Engineer: The target is the phosphocarrier protein HPr from Planctomycetota: MPDDLEQAQREVVITNRQGLHARPVMKFVDLAMQYPCEVSVINGQQRADGKSPMEMMLLVGVPGTRLTLHARGERAAAALEALAQLIDSKFGED

The starting antibody Fv is: VH: EVKLQESGAELVKPGASVKLSCKASGYSSTRATMDWVKQRPGQGLEWIGNIYPYYNLINYNEKFKNKATLTVDTSSSTAYMQLSSLTSDDSAVYYCARLTHHQEGGKPFQPVFWGQGTSVTVSS VL: DIVMTQSQKFMSTSVGDRVSITCKASQNIYRSLSWYQQKPGKSPKPLIYWASNRHTGVPDRFTGSRSGTDFTLTISNVQSEDLADYFCEQTHHPPYTFGAGTKLELK

Predicted structure:
Amino acid sequence: MPDDLEQAQREVVITNRQGLHARPVMKFVDLAMQYPCEVSVINGQQRADGKSPMEMMLLVGVPGTRLTLHARGERAAAALEALAQLIDSKFGED
Amino acid sequence: EVKLQESGAELVKPGASVKLSCKASGYSSTRATMDWVKQRPGQGLEWIGNIYPYYNLINYNEKFKNKATLTVDTSSSTAYMQLSSLTSDDSAVYYCARLTHHQEGGKPFQPVFWGQGTSVTVSS
Amino acid sequence: DIVMTQSQKFMSTSVGDRVSITCKASQNIYRSLSWYQQKPGKSPKPLIYWASNRHTGVPDRFTGSRSGTDFTLTISNVQSEDLADYFCEQTHHPPYTFGAGTKLELK
Repeated sequence: MPDDLEQAQREVVITNRQGLHARPVMKFVDLAMQYPCEVSVINGQQRADGKSPMEMMLLVGVPGTRLTLHARGERAAAALEALAQLIDSKFGED
Repeated sequence: EVKLQESGAELVKPGASVKLSCKASGYSSTRATMDWVKQRPGQGLEWIGNIYPYYNLINYNEKFKNKATLTVDTSSSTAYMQLSSLTSDDSAVYYCARLTHHQEGGKPFQPVFWGQGTSVTVSS
Repeated sequence: DIVMTQSQKFMSTSVGDRVSITCKASQNIYRSLSWYQQKPGKSPKPLIYWASNRHTGVPDRFTGSRSGTDFTLTISNVQSEDLADYFCEQTHHPPYTFGAGTKLELK
């Protein structure tokens, strides 16, 4: 009972026309950095630290790509809700 | 330090609309949320919704979805809440607050600030 | 919606006493629990975030703790300026919700 670690997971789909290029990556990282939890982004066998611009830039994210967002630590569920909203809003593109 | 300055008290008639403002000052950025909270005597505190100004992400409590409209002017660091079709149940003190914890440089940043509140009185 | 229950509406105390105010969440909110102090005519003052972290400027006689979905704000060595309403709030999942409050009164 004591000190259970918050974890959350959410599946999202990249739908903005240009996909996960530098500008969306920077918006994602900037938003993730506002939360204290760890954030990971998974595309099949690829995994990126959601707070690392370099790792996120290496992630393949063309339109239609399904990603799994994973968070652990303080406010993990709230972080994923915000990040999913950012993705669902097409990063403010289109 | 961050400060939240809310607009002045409002006395309005039933059926009217009112637009409340909340200006943030200091080094706090528009990247953090701005939350709105209603307080009536005996009713406690109710979360109305929030907005992430930089990302334009808006969340409403379903109870207030048809009552409140949240907007933001990022150039002036001012958040707005419009209340429509006012009734006596809308008479309350309304707070803007920064409730979402915010980090800067990987350390907790003092994220929670409440405005002084805006009294709205709806009377015929 | 997540219901935050403060079962004690009023609590009487004396200066120097130790008092504990409780708040129960209707589901697991982990550590996404805040405590606020509010005096008449004033806006809420933040006391505790993430269940147990004191906000800057909050005296260390205020402590927060968690046991599962049960949260406690403890005030040791109560001072006359501590007489106020105390609210809990969850920020785990929207809509964010508040407890109904506990009024701390001087005996």

Analyst: Every structure and binding outcome here comes from prediction rather than measurement.

Engineer: Numbering each chain sequentially, what does light Y30A do?

Analyst: It is predicted to weaken binding greatly. In the starting design, our reference, this CDR-L1 tyrosine lies against D4, L5 and E6 in a target loop. Alanine cannot cover that surface, which probably explains the loss, though the mutant complex is too uncertain to show new contacts.

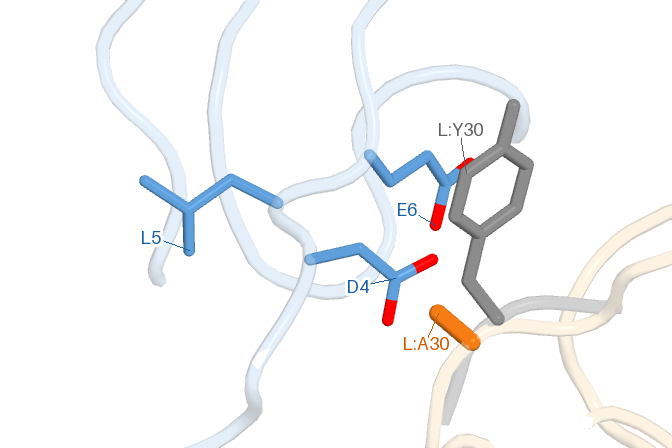
Light Y30A beside target D4, L5 and E6, with the old side chain gray, the new one orange and target residues blue. The close-ups each come from a single predicted structure, whose polar contacts are dashed; the text goes by what most predictions agree on, which may be fewer bonds.

Engineer: What about light R31I, next door?

Analyst: That design is a far poorer predicted binder. The arginine rests against target E74 and forms a salt bridge with it. The mutant cannot be placed reliably, but an uncharged isoleucine would presumably deprive that acid of its partner.

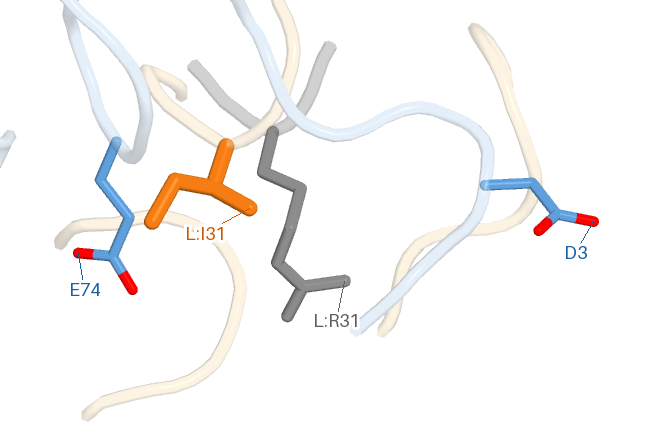
Light R31I with target D3 and E74.

Engineer: And light Y96A, in CDR-L3?

Analyst: It is predicted to be strongly deleterious. The tyrosine only grazes target R75, and the mutant has no dependable binding geometry, so contacts do not explain so large an effect. The ring may support the antibody's own loops.

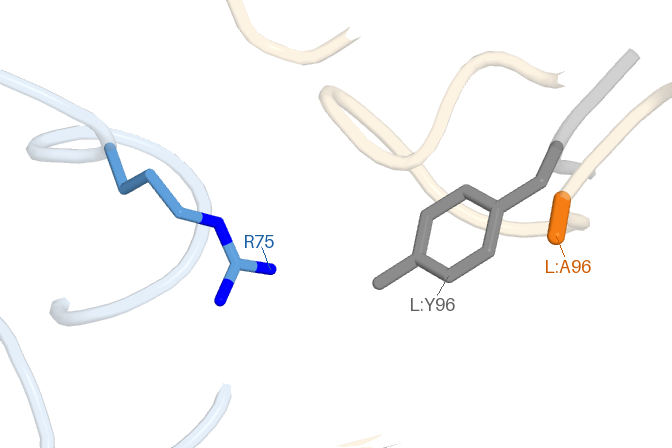
Light Y96A near target R75.

Engineer: How does heavy L57K fare?

Analyst: It is predicted to bind much more weakly, so the starting design remains the reference. This CDR-H2 leucine nestles against Q85 and L86 on a target helix. Where lysine would sit is uncertain, but putting a charge beside the target's leucine is plausibly costly.

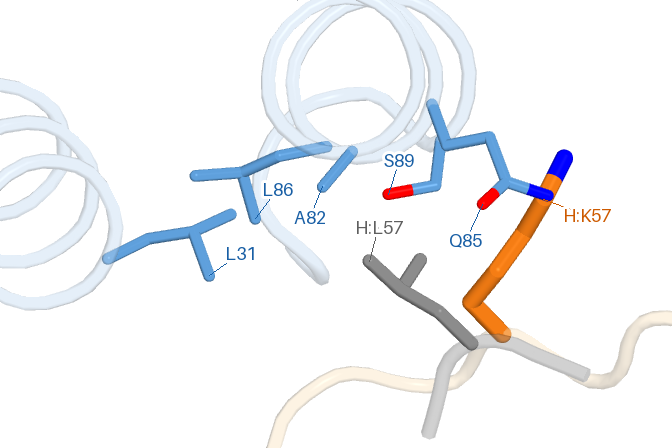
Heavy L57K laid onto the earlier design's pose, with target L31, A82, Q85, L86 and S89.

Engineer: What happens with heavy A32G, in CDR-H1?

Analyst: It is predicted to strengthen binding, and this design becomes the reference. Alanine hardly reaches target Q34, whereas glycine makes a backbone hydrogen bond to it. Nearby, heavy R31 trades its backbone bond to that glutamine for packing, heavy H102 stops leaning on it, and heavy H101 settles against target Q34 and Y35. Removing the methyl group may let the backbone fit the target helix more closely.

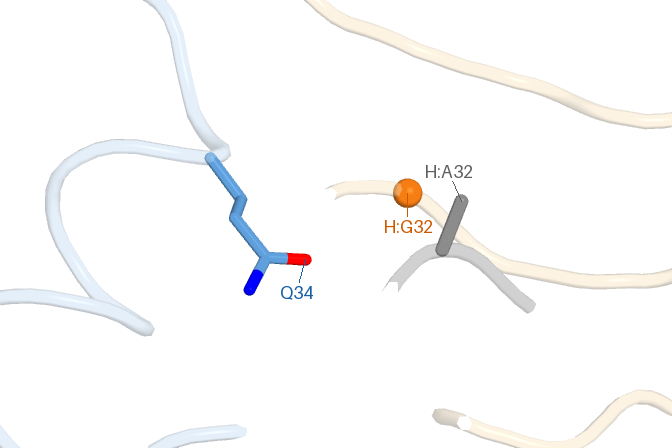
Heavy A32G beside target Q34.

Engineer: On that background, what does light S32A do?

Analyst: It is predicted to weaken binding sharply. The CDR-L1 serine brushes target E6 and R75, while alanine keeps no consistent contact. Heavy H101 also slips off target Q34 and P36, although heavy H102 returns to the glutamine. A polar group may matter beside these charged residues, but such faint contacts hardly account for the size of the loss.

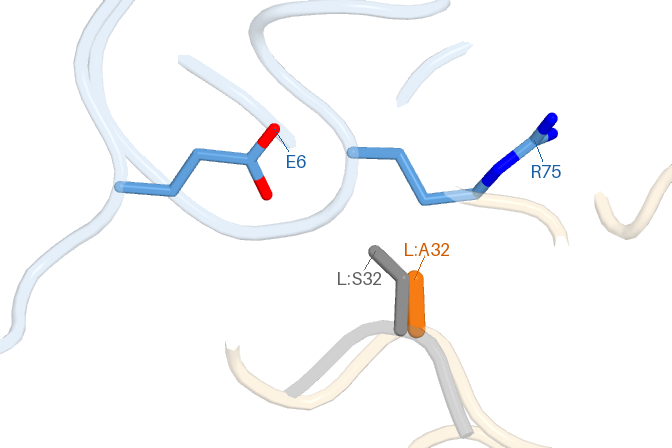
Light S32A with target E6 and R75.

Engineer: And heavy G32H?

Analyst: The design is a poorer predicted binder than the reference. Glycine's backbone bond to target Q34 disappears, and histidine finds no lasting contact in return. Among other shifts, heavy R31 loses its packing with target Q34, and heavy Y52 with target A82. The ring probably obstructs the close approach that glycine allows.

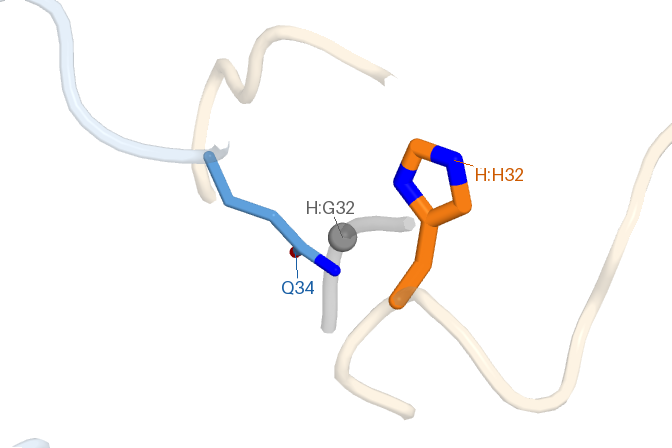
Heavy G32H near target Q34.

Engineer: What about heavy H101F, in CDR-H3?

Analyst: It is predicted to bind more tightly and is carried forward in the reference. Phenylalanine covers the same target residues as histidine, Q34, Y35 and P36, and a less polar ring likely suits the tyrosine and proline better. Elsewhere, light H93 gains a hydrogen bond to target E81, while heavy N59 loses its bond to target Q85.

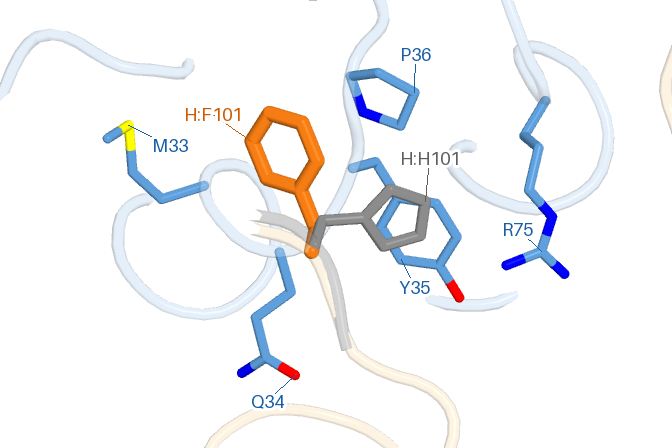
Heavy H101F with target M33, Q34, Y35, P36 and R75.

Engineer: How does heavy L99F, in the same loop, compare?

Analyst: It is predicted to be deleterious. Leucine makes glancing contact with target R75, and phenylalanine holds no stable contact, though light W50 now meets that arginine. These contacts leave the loss unexplained; the larger ring may fit poorly within the antibody.

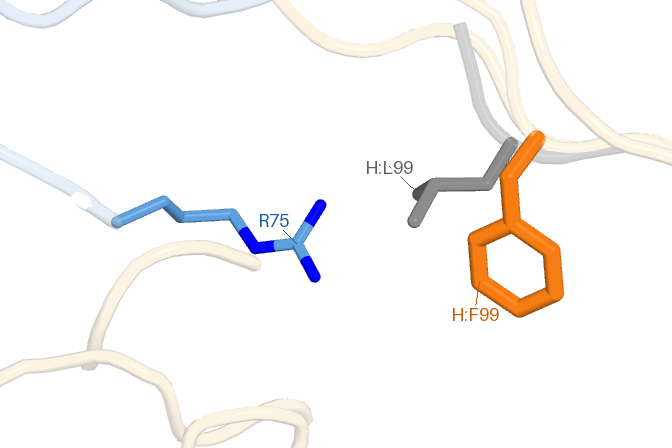
Heavy L99F near target R75.

Engineer: What does light T91N do?

Analyst: It is predicted to be neutral, so the reference stands. This CDR-L3 position keeps its backbone hydrogen bond to target R75, and asparagine adds packing there to no evident benefit. Heavy N59 regains its bond to target Q85 as light H93 loses target E81. A backbone interaction can plausibly tolerate either side chain.

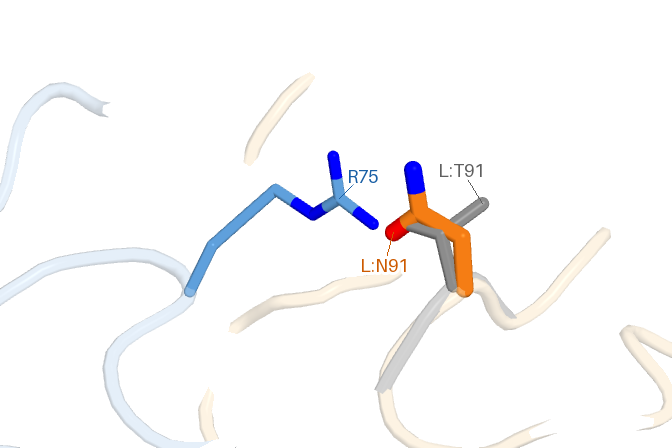
Light T91N beside target R75.

Engineer: And its neighbour, light H92F?

Analyst: That design is predicted to bind about as tightly as the reference and is not kept. Histidine's hydrogen bond to target E6 gives way to phenylalanine lying against target E6 and A77, and heavy N59 again bonds to target Q85. The gains may roughly offset the lost bond.

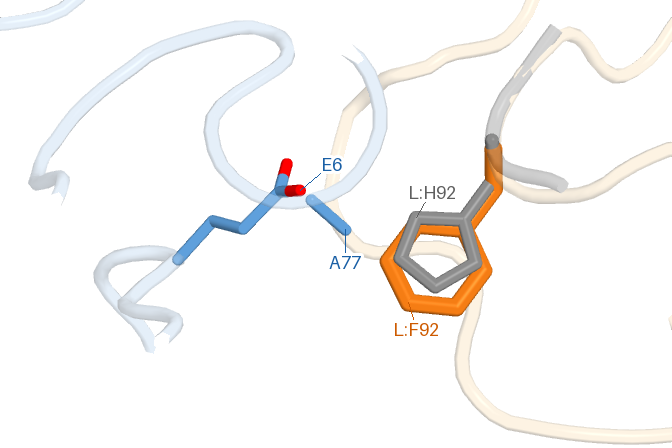
Light H92F with target E6 and A77.

Engineer: What happens with heavy R31P?

Analyst: Predicted binding is essentially unchanged, and arginine stays. Proline still touches target Q34 but gives up the salt bridge to target D30. Heavy Y55 moves a hydrogen bond from that aspartate to the backbone of target K27, and heavy N59 bonds to target Q85. The salt bridge seems dispensable, or at least replaceable.

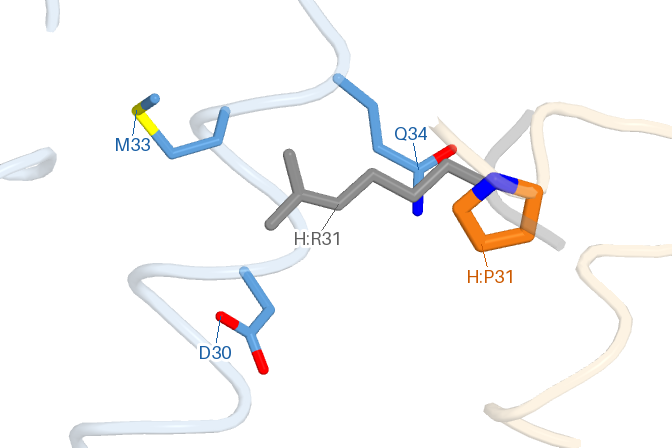
Heavy R31P with target D30, M33 and Q34.

Engineer: And heavy R31H, at the same position?

Analyst: This mutation is also predicted to be neutral and is left out. Histidine likewise keeps contact with target Q34 without the salt bridge. Heavy N59 recovers target Q85, while light N28 and H93 lose their bonds to target D4 and E81. Both substitutions suggest that this position does not need arginine's charge.

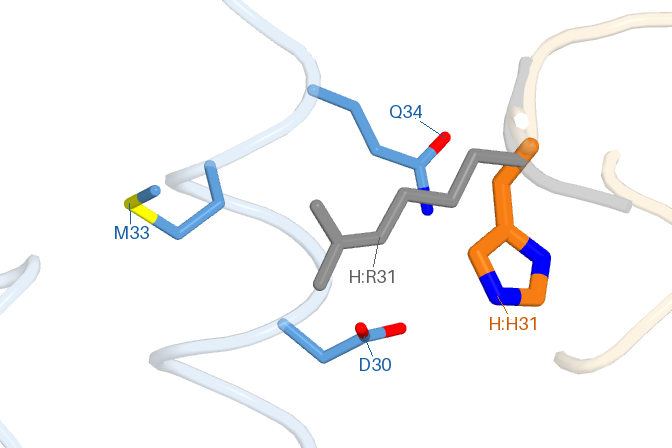
Heavy R31H with target D30, M33 and Q34.

Engineer: How does heavy G32D fare?

Analyst: It is predicted to weaken binding. Aspartate merely skims target Q34, without glycine's backbone bond. Heavy R31 gains packing against target D30, but heavy Y55 loses its hydrogen bond there. Alanine, histidine and aspartate all lack the backbone bond, which suggests there is little room for a side chain.

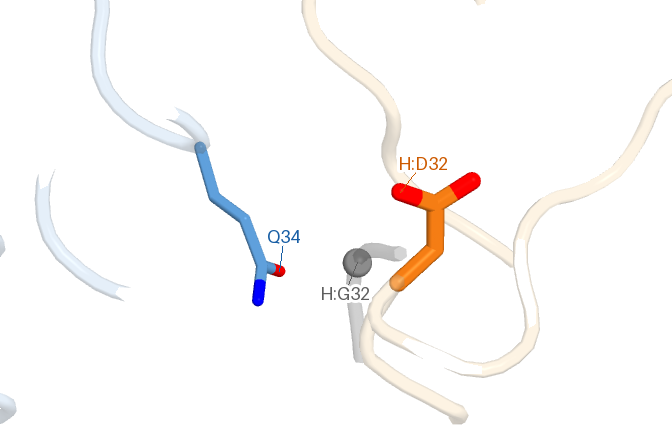
Heavy G32D beside target Q34.

Engineer: What about heavy Y55R, in CDR-H2?

Analyst: The result is a poorer predicted binder. Tyrosine lies against target K27 and L31, hydrogen bonding to target D30 and the leucine's backbone. Arginine keeps contact with the leucine and forms a salt bridge with the aspartate, but loses the rest. The charge pair apparently cannot replace the ring and hydroxyl, perhaps partly because target K27 is also positive.

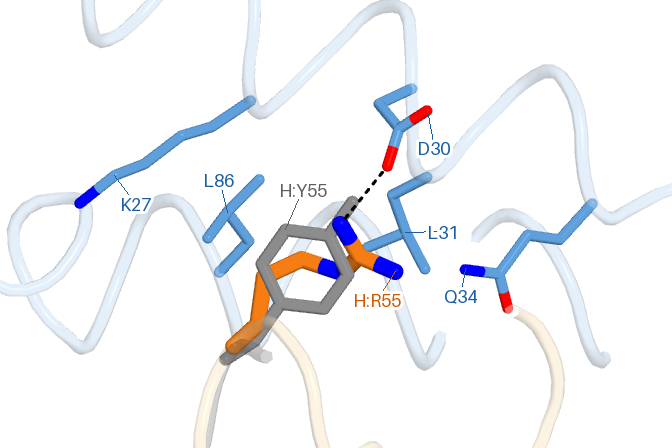
Heavy Y55R with target K27, D30, L31, Q34 and L86.

Engineer: What does light S32N do?

Analyst: It is predicted to be beneficial and joins the reference. Serine only brushes target E6 and R75, whereas asparagine hydrogen bonds to the glutamate. Its longer polar side chain probably spans a gap that serine cannot, which also fits the poor showing of alanine, whose side chain has no donor.

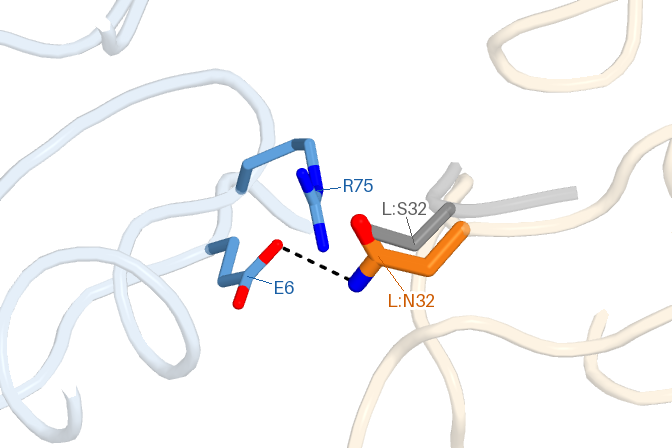
Light S32N with target E6 and R75.

Engineer: Which design is best overall?

Analyst: The one combining heavy A32G+H101F with light S32N, a far better predicted binder than the start: VH: EVKLQESGAELVKPGASVKLSCKASGYSSTRGTMDWVKQRPGQGLEWIGNIYPYYNLINYNEKFKNKATLTVDTSSSTAYMQLSSLTSDDSAVYYCARLTFHQEGGKPFQPVFWGQGTSVTVSS VL: DIVMTQSQKFMSTSVGDRVSITCKASQNIYRNLSWYQQKPGKSPKPLIYWASNRHTGVPDRFTGSRSGTDFTLTISNVQSEDLADYFCEQTHHPPYTFGAGTKLELK

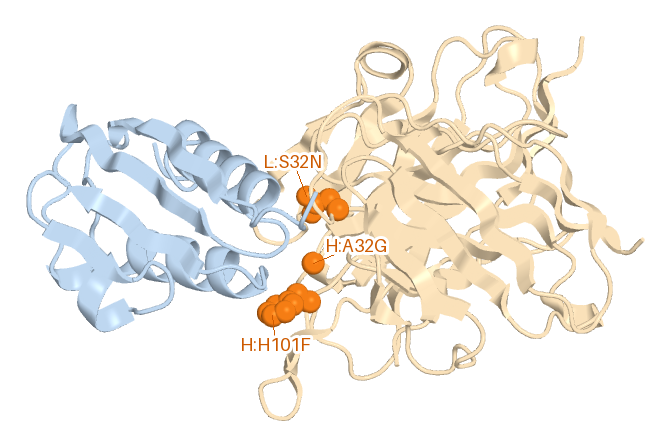
The whole final complex, with the target pale blue, the binder pale orange and side chains that differ from the start as orange spheres.

Engineer: So what does this target want from a binder?

Analyst: At the target's acidic loop residues, D3, D4, E6 and E74, the predictions favor positive charges and hydrogen bond donors, notably light R31 and N32, beside the aromatic light Y30. Light N28, W50 and R66 also contact this region, though no mutation tests them.

Around target Q34, Y35 and P36, they favor glycine at heavy 32 and a nonpolar ring at heavy 101. Along the helices, they favor tyrosine at heavy 55 and hydrophobic leucine at heavy 57, alongside the untested heavy Y52. Heavy 31 and light 91 and 92 tolerate the replacements tried.

The predictions argue against side chains at heavy 32, positive charges at heavy 55 or 57, a bulky ring at heavy 99, losing the charge at light 31, and trimming light 30, 32 or 96 to alanine, even where the original contact looks slight.